The target is an acyl carrier protein from Streptosporangiales, or possibly one domain of it: MSGPVDVERVVHQIICDILGQTPDELGTEQPLAAHGWDSLASLEGLAVLESELGVALDLRAFHAAHTVRQMADLVAGELTLKANTR

The starting binder is a nanobody of 121 residues: QVQLQESGGGVVGPGGSLRLACAFSGRTDSIKAIAWFRQTPGEERDFVAAIQWSSGSTSYGDFVEGRFTITRDNAKNTVNLQMNFLKPEDTADYYCAAFLLGEGRRRSIYWGQGTQVTVSS

A model of the two together, with the target as the first chain:
């Protein structure tokens, strides 16, 4: 764990926790709606991700994300911006 | 321990406008977002709009199509939903919800009791 944070793995675990599922039950490219993800879960997920990863996520972009991979891409992008604005 | 109360619902004709308010009080320091949802009998709850506390960023359900605006009024401890160009399909009970995140990932959602919006043709 001395390398860069694996954003996708961290996001994947957080989203699984919100859904009450294990990582084996939810593929990172599977549509979240098929696993019961809705706008309520999306708002909860945003709050947890911002708190845990120290980022500010755009609400509109996050609600439009359909998979764990897409959410992880948003988080990774914000982490890059945070590092560049030191 | 957040209390929410909706107001501003009523009966209007098609094309009319209403302004809903969600008054919130109590321990509000953990609020991360406030959102509006609506529900019609026999259907699942629809997302209407949300405003993020940290940035003021907003999001809307697809059916809104630019007709509604969510705003935050810090002086009055309210979140408002301006609803323009109302259609009969907007008829529903409208609920506000506050999303809180405390220490240790404690997630909480507090709901208001709802306010009825009826758009009669």
């Amino acid at each position: 764990m001395s390398g860069p944070v694996d954003v996708e793995r961290v996001v994947h675990q957080i989203i699984c926790d919100i859904l009450g599922q294990t990582p084996d039950e939810l593929g990172t490219e599977q549509p979240l709606a098929a696993h019961g993800w809705d706008s309520l879960a999306s708002l909860e997920g945003l709050a947890v991700l911002e708190s845990e990863l120290g980022v500010a996520l755009d609400l509109r972009a996050f609600h439009a994300a359909h998979t764990v991979r897409q959410m992880a891409d948003l988080v990774a992008g914000e982490l890059t911006l945070k590092a560049n604005t030191r | 321990q957040v209390q929410l109360q909706e107001s501003g619902g009523g009966v209007v004709g098609p094309g009319g406008s209403l302004r809903l308010a969600c008054a919130f009080s109590g321990r509000t320091d953990s609020i991360k977002a406030i959102a509006w949802f609506r529900q019609t009998p026999g259907e699942e709850r629809d997302f209407v709009a949300a405003i993020q506390w940290s940035s003021g960023s907003t999001s809307y359900g697809d059916f809104v199509e630019g007709r509604f605006t969510i705003t935050r009024d810090n002086a009055k401890n309210t979140v408002n939903l301006q609803m323009n160009f109302l259609k009969p399909e907007d008829t529903a009970d409208y609920y506000c919800a506050a999303f809180l995140l405390g220490e240790g990932r404690r997630r909480s959602i507090y709901w208001g009791q709802g306010t009825q919006v009826t758009v009669s043709s």

Both chains are numbered sequentially, without an antibody numbering scheme. The site is mostly helical. It offers hydrophobic side chains (Leu40, Leu43, Leu46, Ala47, Val48, Leu59), acidic ones (Glu44, Glu50, Glu52) and a loop containing Ala56 and Leu57. The nanobody meets it with all three CDRs and with framework residues Phe37, Phe47 and Trp111. Every structure and binding effect here is computed from modelled interfaces, and none is measured.

Each mutant carries one or more swaps in the binder and is compared with the parent, the best design so far.

Phe99Tyr with Leu101Arg, both in CDR3, is predicted to bind worse than the parent. Phe99 normally rests against the target's Leu40, Leu43 and Glu44, and Leu101 against Ala47 and Val48. The mutant cannot be placed reliably on the target. Both swaps bring polar groups to a largely greasy surface, so either could be responsible.

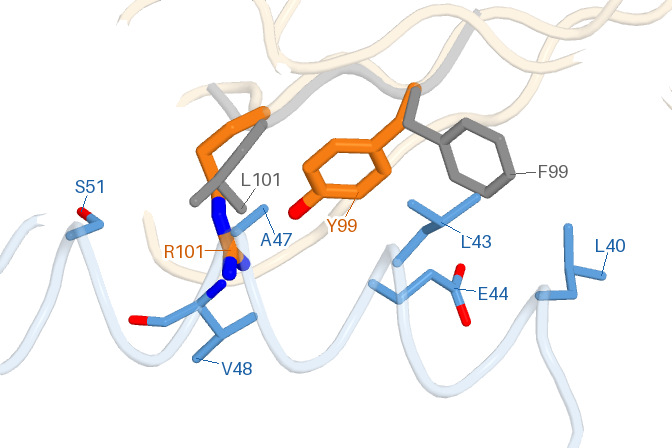
Phe99Tyr and Leu101Arg laid onto the parent's pose near Leu40, Leu43, Glu44, Ala47 and Val48, with old side chains gray, new ones orange and target residues blue. Each close-up shows one of several predicted models, with close polar atoms joined by dashes; the description keeps to bonds found in a majority of the models.

With Ile51Glu in CDR2, predicted affinity is neither gained nor lost. Ile51 only grazes the target's Leu59, which may explain the indifference. The mutant's pose is uncertain, however, and the parent is kept.

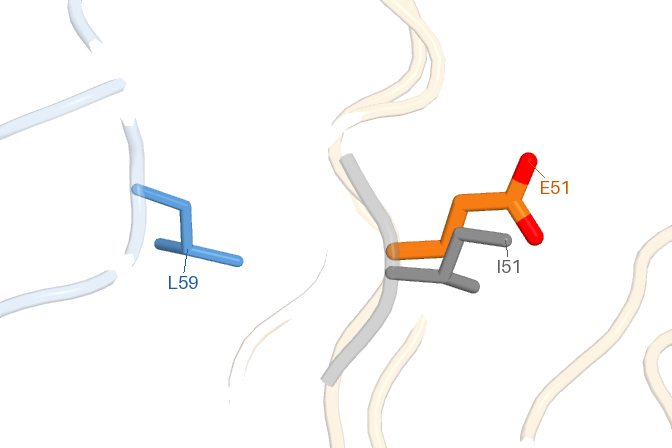
Ile51Glu beside the target's Leu59.

Ile51Pro together with Arg105Asp is expected to lower affinity. Arg105, in CDR3, forms a salt bridge with the target's Glu52, and aspartate would replace that attraction with repulsion. Proline could also distort the strand leading into CDR2. No dependable pose emerges to separate these explanations.

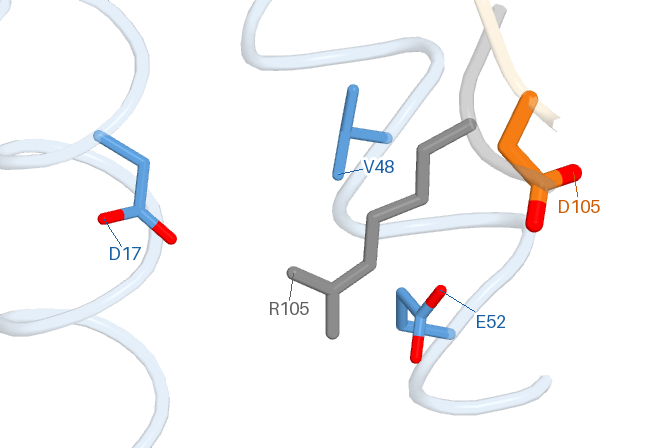
Arg105Asp laid onto the parent's pose, with the target's Asp17, Val48 and Glu52.

The Phe99Trp mutant's modelled affinity sinks below the parent's, and its placement is unresolved. Tryptophan keeps the aromatic character of Phe99 but adds a second ring, which suggests that the space beside the target's Leu40, Leu43 and Glu44 has no room for more bulk.

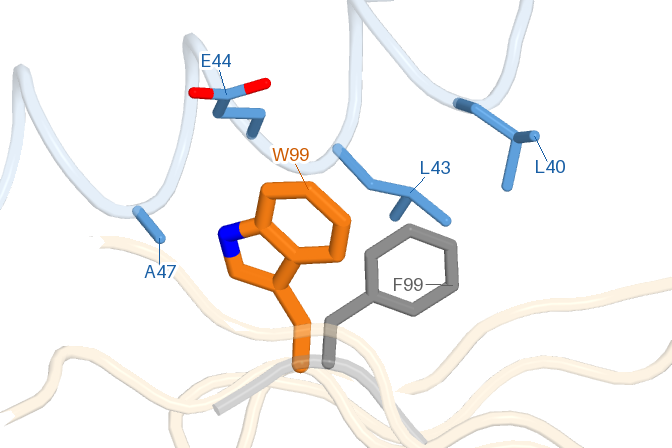
Phe99Trp with the target's Leu40, Leu43, Glu44 and Ala47.

Phe99Arg with Arg107His comes out worse in the prediction, again without a trustworthy pose. One swap puts a charge against the target's leucines. The other removes the CDR3 arginine that pairs with the target's Glu44 and leans on Val48. Their separate costs are unknown.

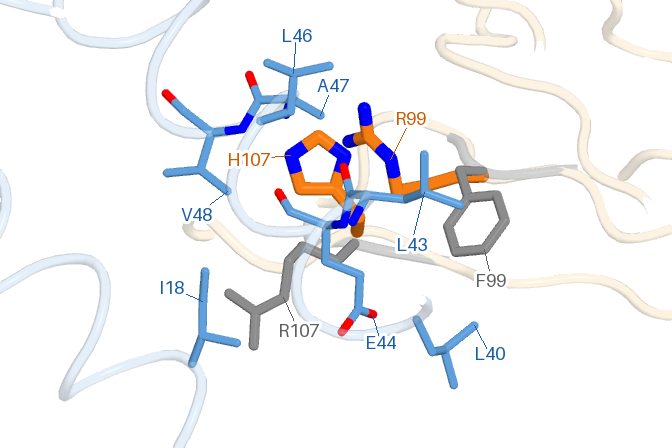
Phe99Arg and Arg107His laid onto the parent's pose near the target's Leu40, Leu43, Glu44 and Val48.

As a result of Gln52Arg in CDR2, predicted affinity is lost. Gln52 lies against the target's Leu46 and Leu59 and hydrogen bonds to Glu50 and the Leu57 backbone. A positive charge near Glu50 looks attractive, but the mutant finds no convincing pose. Arginine's broad guanidinium group may fit this spot poorly.

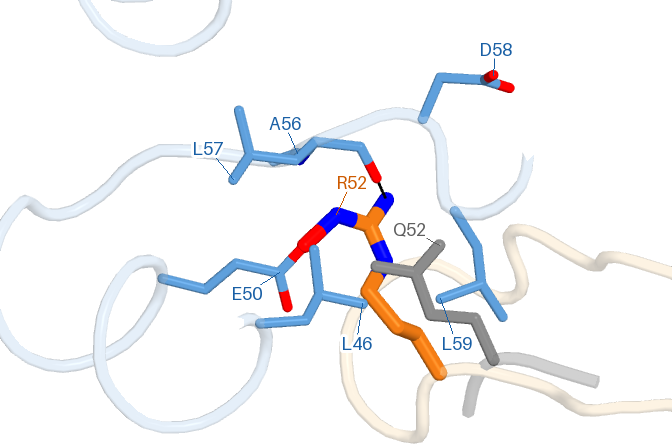
Gln52Arg among the target's Leu46, Glu50, Leu57 and Leu59.

Arg107Ser is expected to raise affinity, and this mutant becomes the parent. The salt bridge to the target's Glu44 and the contact with Val48 disappear, leaving the small serine against Glu44. Elsewhere, the binder's Arg105 reaches the target's Ile14, while Leu101 leaves Ala47. The contacts do not clearly explain the gain, though a shorter side chain may let CDR3 settle more comfortably. A modelled salt bridge is not always worth keeping.

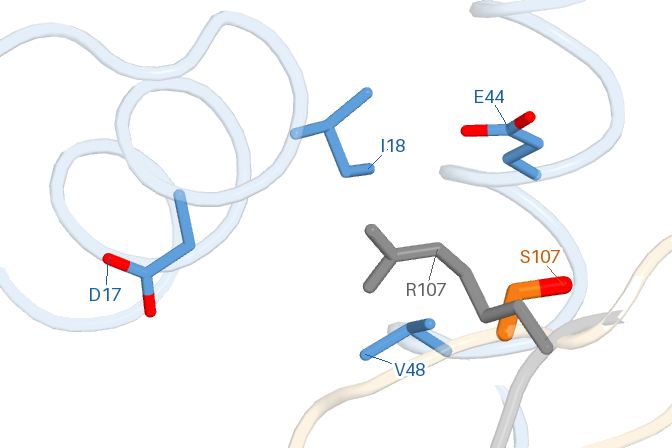
Arg107Ser with the target's Asp17, Ile18, Glu44 and Val48.

The Gly104His mutant's computed affinity stays about level with the parent's. Gly104, in CDR3, merely brushes the target's Glu52, and histidine makes no lasting contact. Arg105 loses its touch on the target's Ile14 at little apparent cost. The swap is not kept.

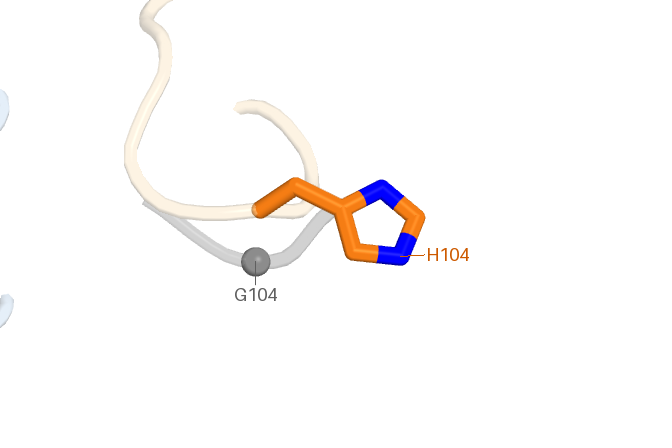
Gly104His, with no target residue close enough to be drawn.

Ala33Ile in CDR1 is predicted to bind far better than the parent, and it is carried forward. Alanine hardly reaches the target's Leu43, whereas isoleucine nestles against both Leu43 and Leu46. It probably fills a hydrophobic gap. A small residue facing a greasy patch that it cannot quite reach is a good place to try more carbon.

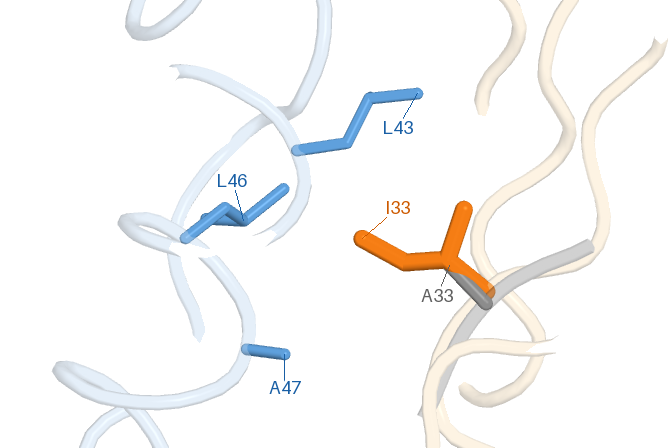
Ala33Ile facing the target's Leu43, Leu46 and Ala47.

Ser107Asp costs predicted affinity. In the current parent, Ser107 touches the target's Glu44 and hydrogen bonds to it through the binder's backbone. Aspartate holds no stable contact, and neighboring Arg106 loses both the target's Ile18 and a salt bridge to Glu44. Repulsion between the acids plausibly pushes the loop away, and a new salt bridge from the binder's Lys32 to Glu50 does not make up for it.

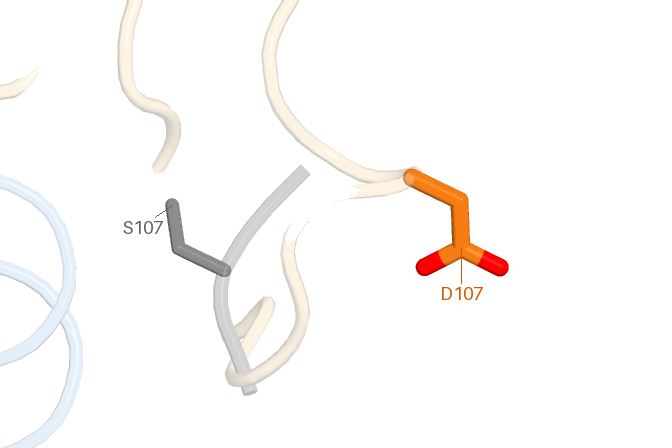
Ser107Asp with the old binder laid onto the new pose, and no target residue close enough to be drawn.

Ile33Lys is expected to lower affinity sharply. Isoleucine's contacts with the target's Leu43 and Leu46 give way to a complex that cannot be modelled with confidence. Although the target's Glu50 is nearby, burying a charge against leucines is probably too costly, which supports a hydrophobic role for position 33.

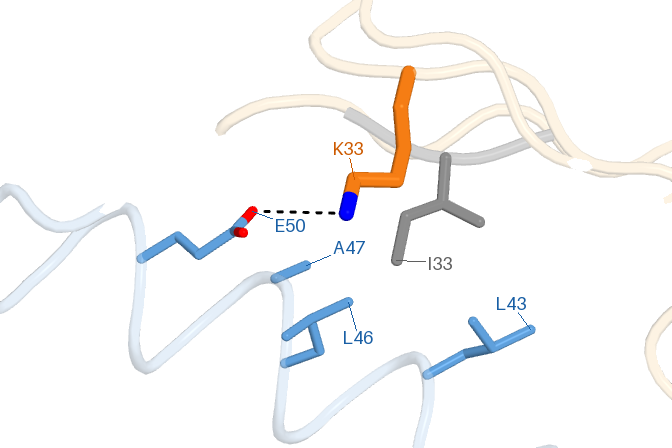
Ile33Lys near the target's Leu43, Leu46, Ala47 and Glu50.

The modelled affinity of the Gln52Lys, Leu101Ile mutant rises above the parent's, and both swaps are kept. Lys52 turns the hydrogen bond with the target's Glu50 into a salt bridge and still bonds to the Leu57 backbone, though it gives up Leu59. Its slimmer tip may fit where arginine's did not. Leu101 had come to touch only Ser51 on the target, while Ile101 also covers Ala47 and Val48. Meanwhile, Arg106 lets go of Ile18 and Glu44, and Ser107 trades its backbone hydrogen bond to Glu44 for another hydrogen bond to that residue. Either swap could account for the gain.

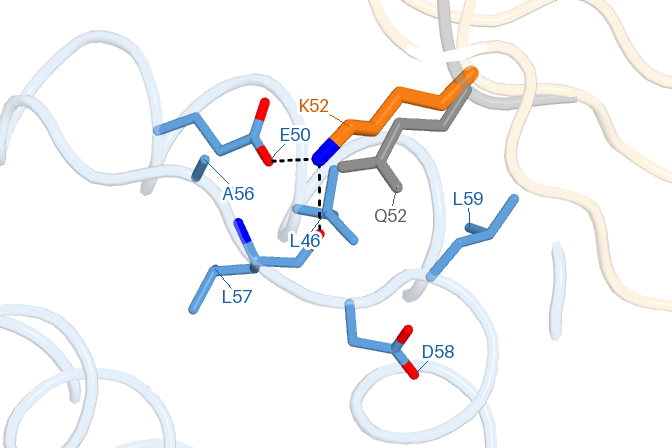
Gln52Lys with the target's Leu46, Glu50, Leu57 and Leu59.

Ala35His, at the end of CDR1, is far worse than the parent in the prediction. Histidine presses on the target's Leu43, which alanine only skimmed, and Ser107 gains contact with Glu44, but framework Phe37 loses its hold on Leu43. A bulky, polar ring probably crowds this hydrophobic center. Enlarging an alanine seems to pay only when shape and chemistry suit the space.

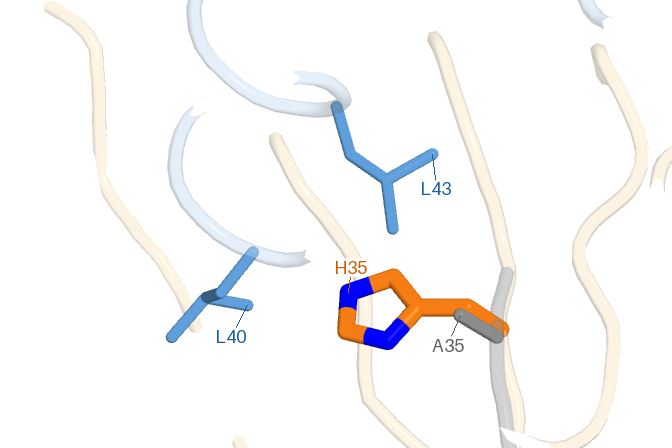
Ala35His beside the target's Leu40 and Leu43.

Through Lys52Tyr, predicted affinity is lost. Tyrosine keeps the hydrogen bond to the target's Leu57 backbone and lies against Glu50 and Ala56, but cannot form the salt bridge. The binder also shifts, gaining contacts such as a hydrogen bond from Ser54 to Glu50, while Phe47 and Ser59 lose the target's His63 and Ala50 loses Leu43. Both the missing charge and the ring's bulk may contribute.

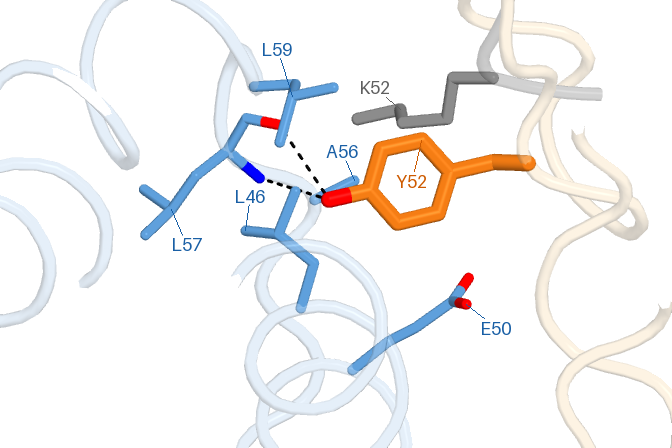
Lys52Tyr with the target's Glu50, Ala56, Leu57 and Leu59.

The combination of Thr58Ile, Phe99Met and Ser107Ile is expected to lower affinity. Position 58, in CDR2, stays at the fringe of the target's Leu59 and Arg60. Met99 keeps Leu40 and Leu43 but loses Glu44, and Ile107 touches Glu44 and Val48 without serine's hydrogen bond. Elsewhere, CDR2 gains contacts with Leu46 and Leu59, while Lys32 leaves Ala47. The lost hydrogen bond is a plausible cost, but no swap is tested alone.

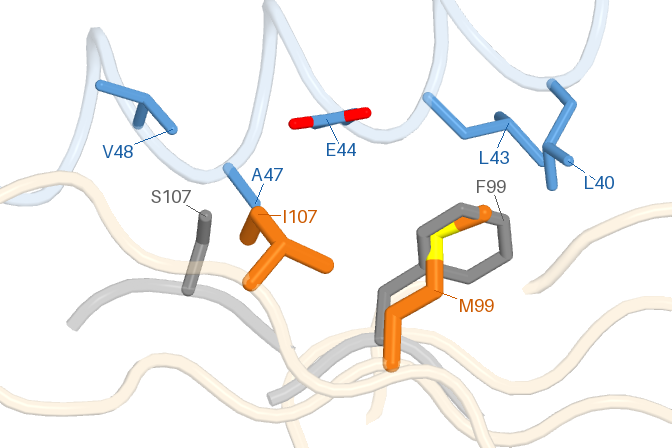
Phe99Met and Ser107Ile near the target's Leu40, Leu43, Glu44 and Val48.

The Ser57Gly, Phe99Val, Leu100Ala mutant's computed affinity climbs above the parent's, and all three swaps are carried forward. Position 57, in CDR2, still just skims the target's Leu59, and position 100 has no lasting contact before or after. Val99 retains only Leu43, while Lys52 gains Leu59 and Ser107 settles against Glu44. Trimming bulk may let the binder seat itself better, although the credit cannot be divided.

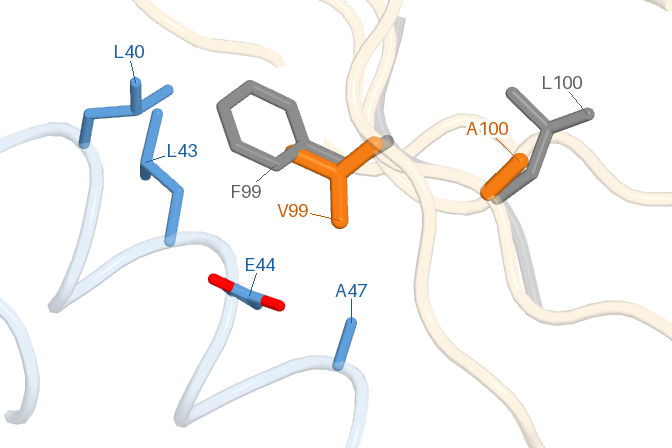
Phe99Val and Leu100Ala with the target's Leu40, Leu43, Glu44 and Ala47.

Gly102Ile with Ile109Val, both in CDR3, is predicted to be roughly equivalent to the parent, which is retained. Position 102 stays clear of the target, and Val109 meets Leu40 and Glu44 just as isoleucine does. Val99 picks up Glu44 while Trp111 loses Leu40, so the small changes may cancel.

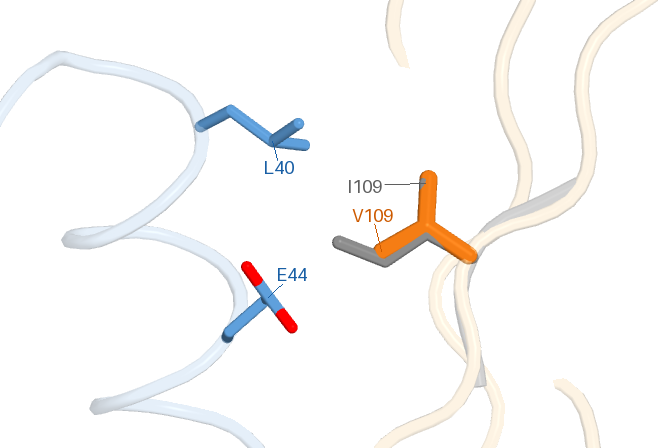
Ile109Val against the target's Leu40 and Glu44.

As a result of Lys52Phe, Val99Met and Ile109Lys, much predicted affinity is lost, and no reliable pose remains. Phenylalanine can supply neither the salt bridge to the target's Glu50 nor the side-chain hydrogen bond to Leu57. Methionine adds length beside Leu43, and lysine brings a charge to Leu40, albeit near Glu44. Any of these could contribute.

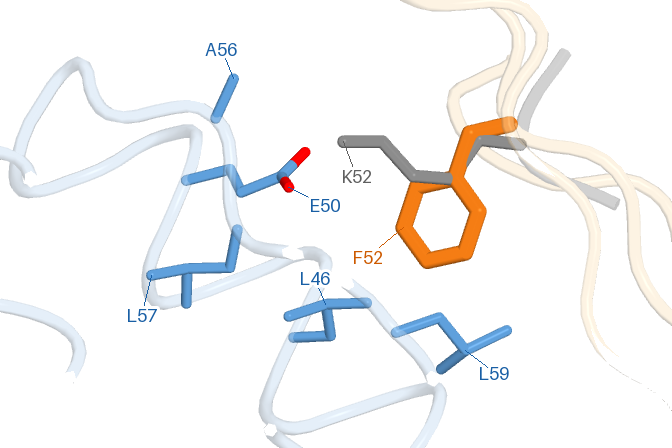
Lys52Phe among the target's Leu46, Glu50, Leu57 and Leu59.

The best design overall carries Ala33Ile, Gln52Lys, Ser57Gly, Phe99Val, Leu100Ala, Leu101Ile and Arg107Ser. It is predicted to bind far better than the starting nanobody, with a confidently modelled interface: QVQLQESGGGVVGPGGSLRLACAFSGRTDSIKIIAWFRQTPGEERDFVAAIKWSSGGTSYGDFVEGRFTITRDNAKNTVNLQMNFLKPEDTADYYCAAVAIGEGRRSSIYWGQGTQVTVSS

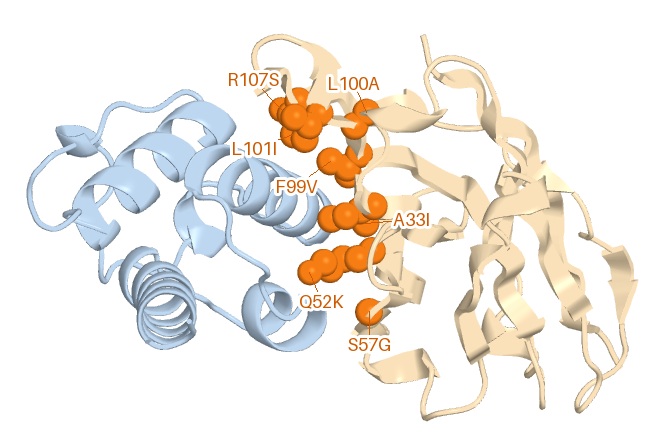
The whole final complex, with the target pale blue, the binder pale orange and the side chains that differ from the start as orange spheres.

The predictions favor a binder that covers the target's hydrophobic center snugly without crowding it. The binder's Ile33, Phe37, Ala50 and Val99 gather around Leu43, and the aliphatic side chain at 33 gives the largest gain traceable to one swap. Phe37, Ile109 and Trp111 cover Leu40, Ile101 covers Ala47 and Val48, and Phe47 meets Ser39 and His63. Position 35 does better as alanine than histidine, and compact valine suits 99, at least alongside its companion swaps.

Around that center, the predictions favor polar residues matched to the target's acids: a lysine at 52 reaching Glu50 and the Leu57 backbone, Arg105 paired with Glu52, and a small, neutral serine at 107 hydrogen bonding to Glu44. They disfavor a charge at 33, tryptophan at 99, arginine or aromatic rings at 52, and an acid at 107. Swaps at the outlying positions 102 and 104 appear to offer little.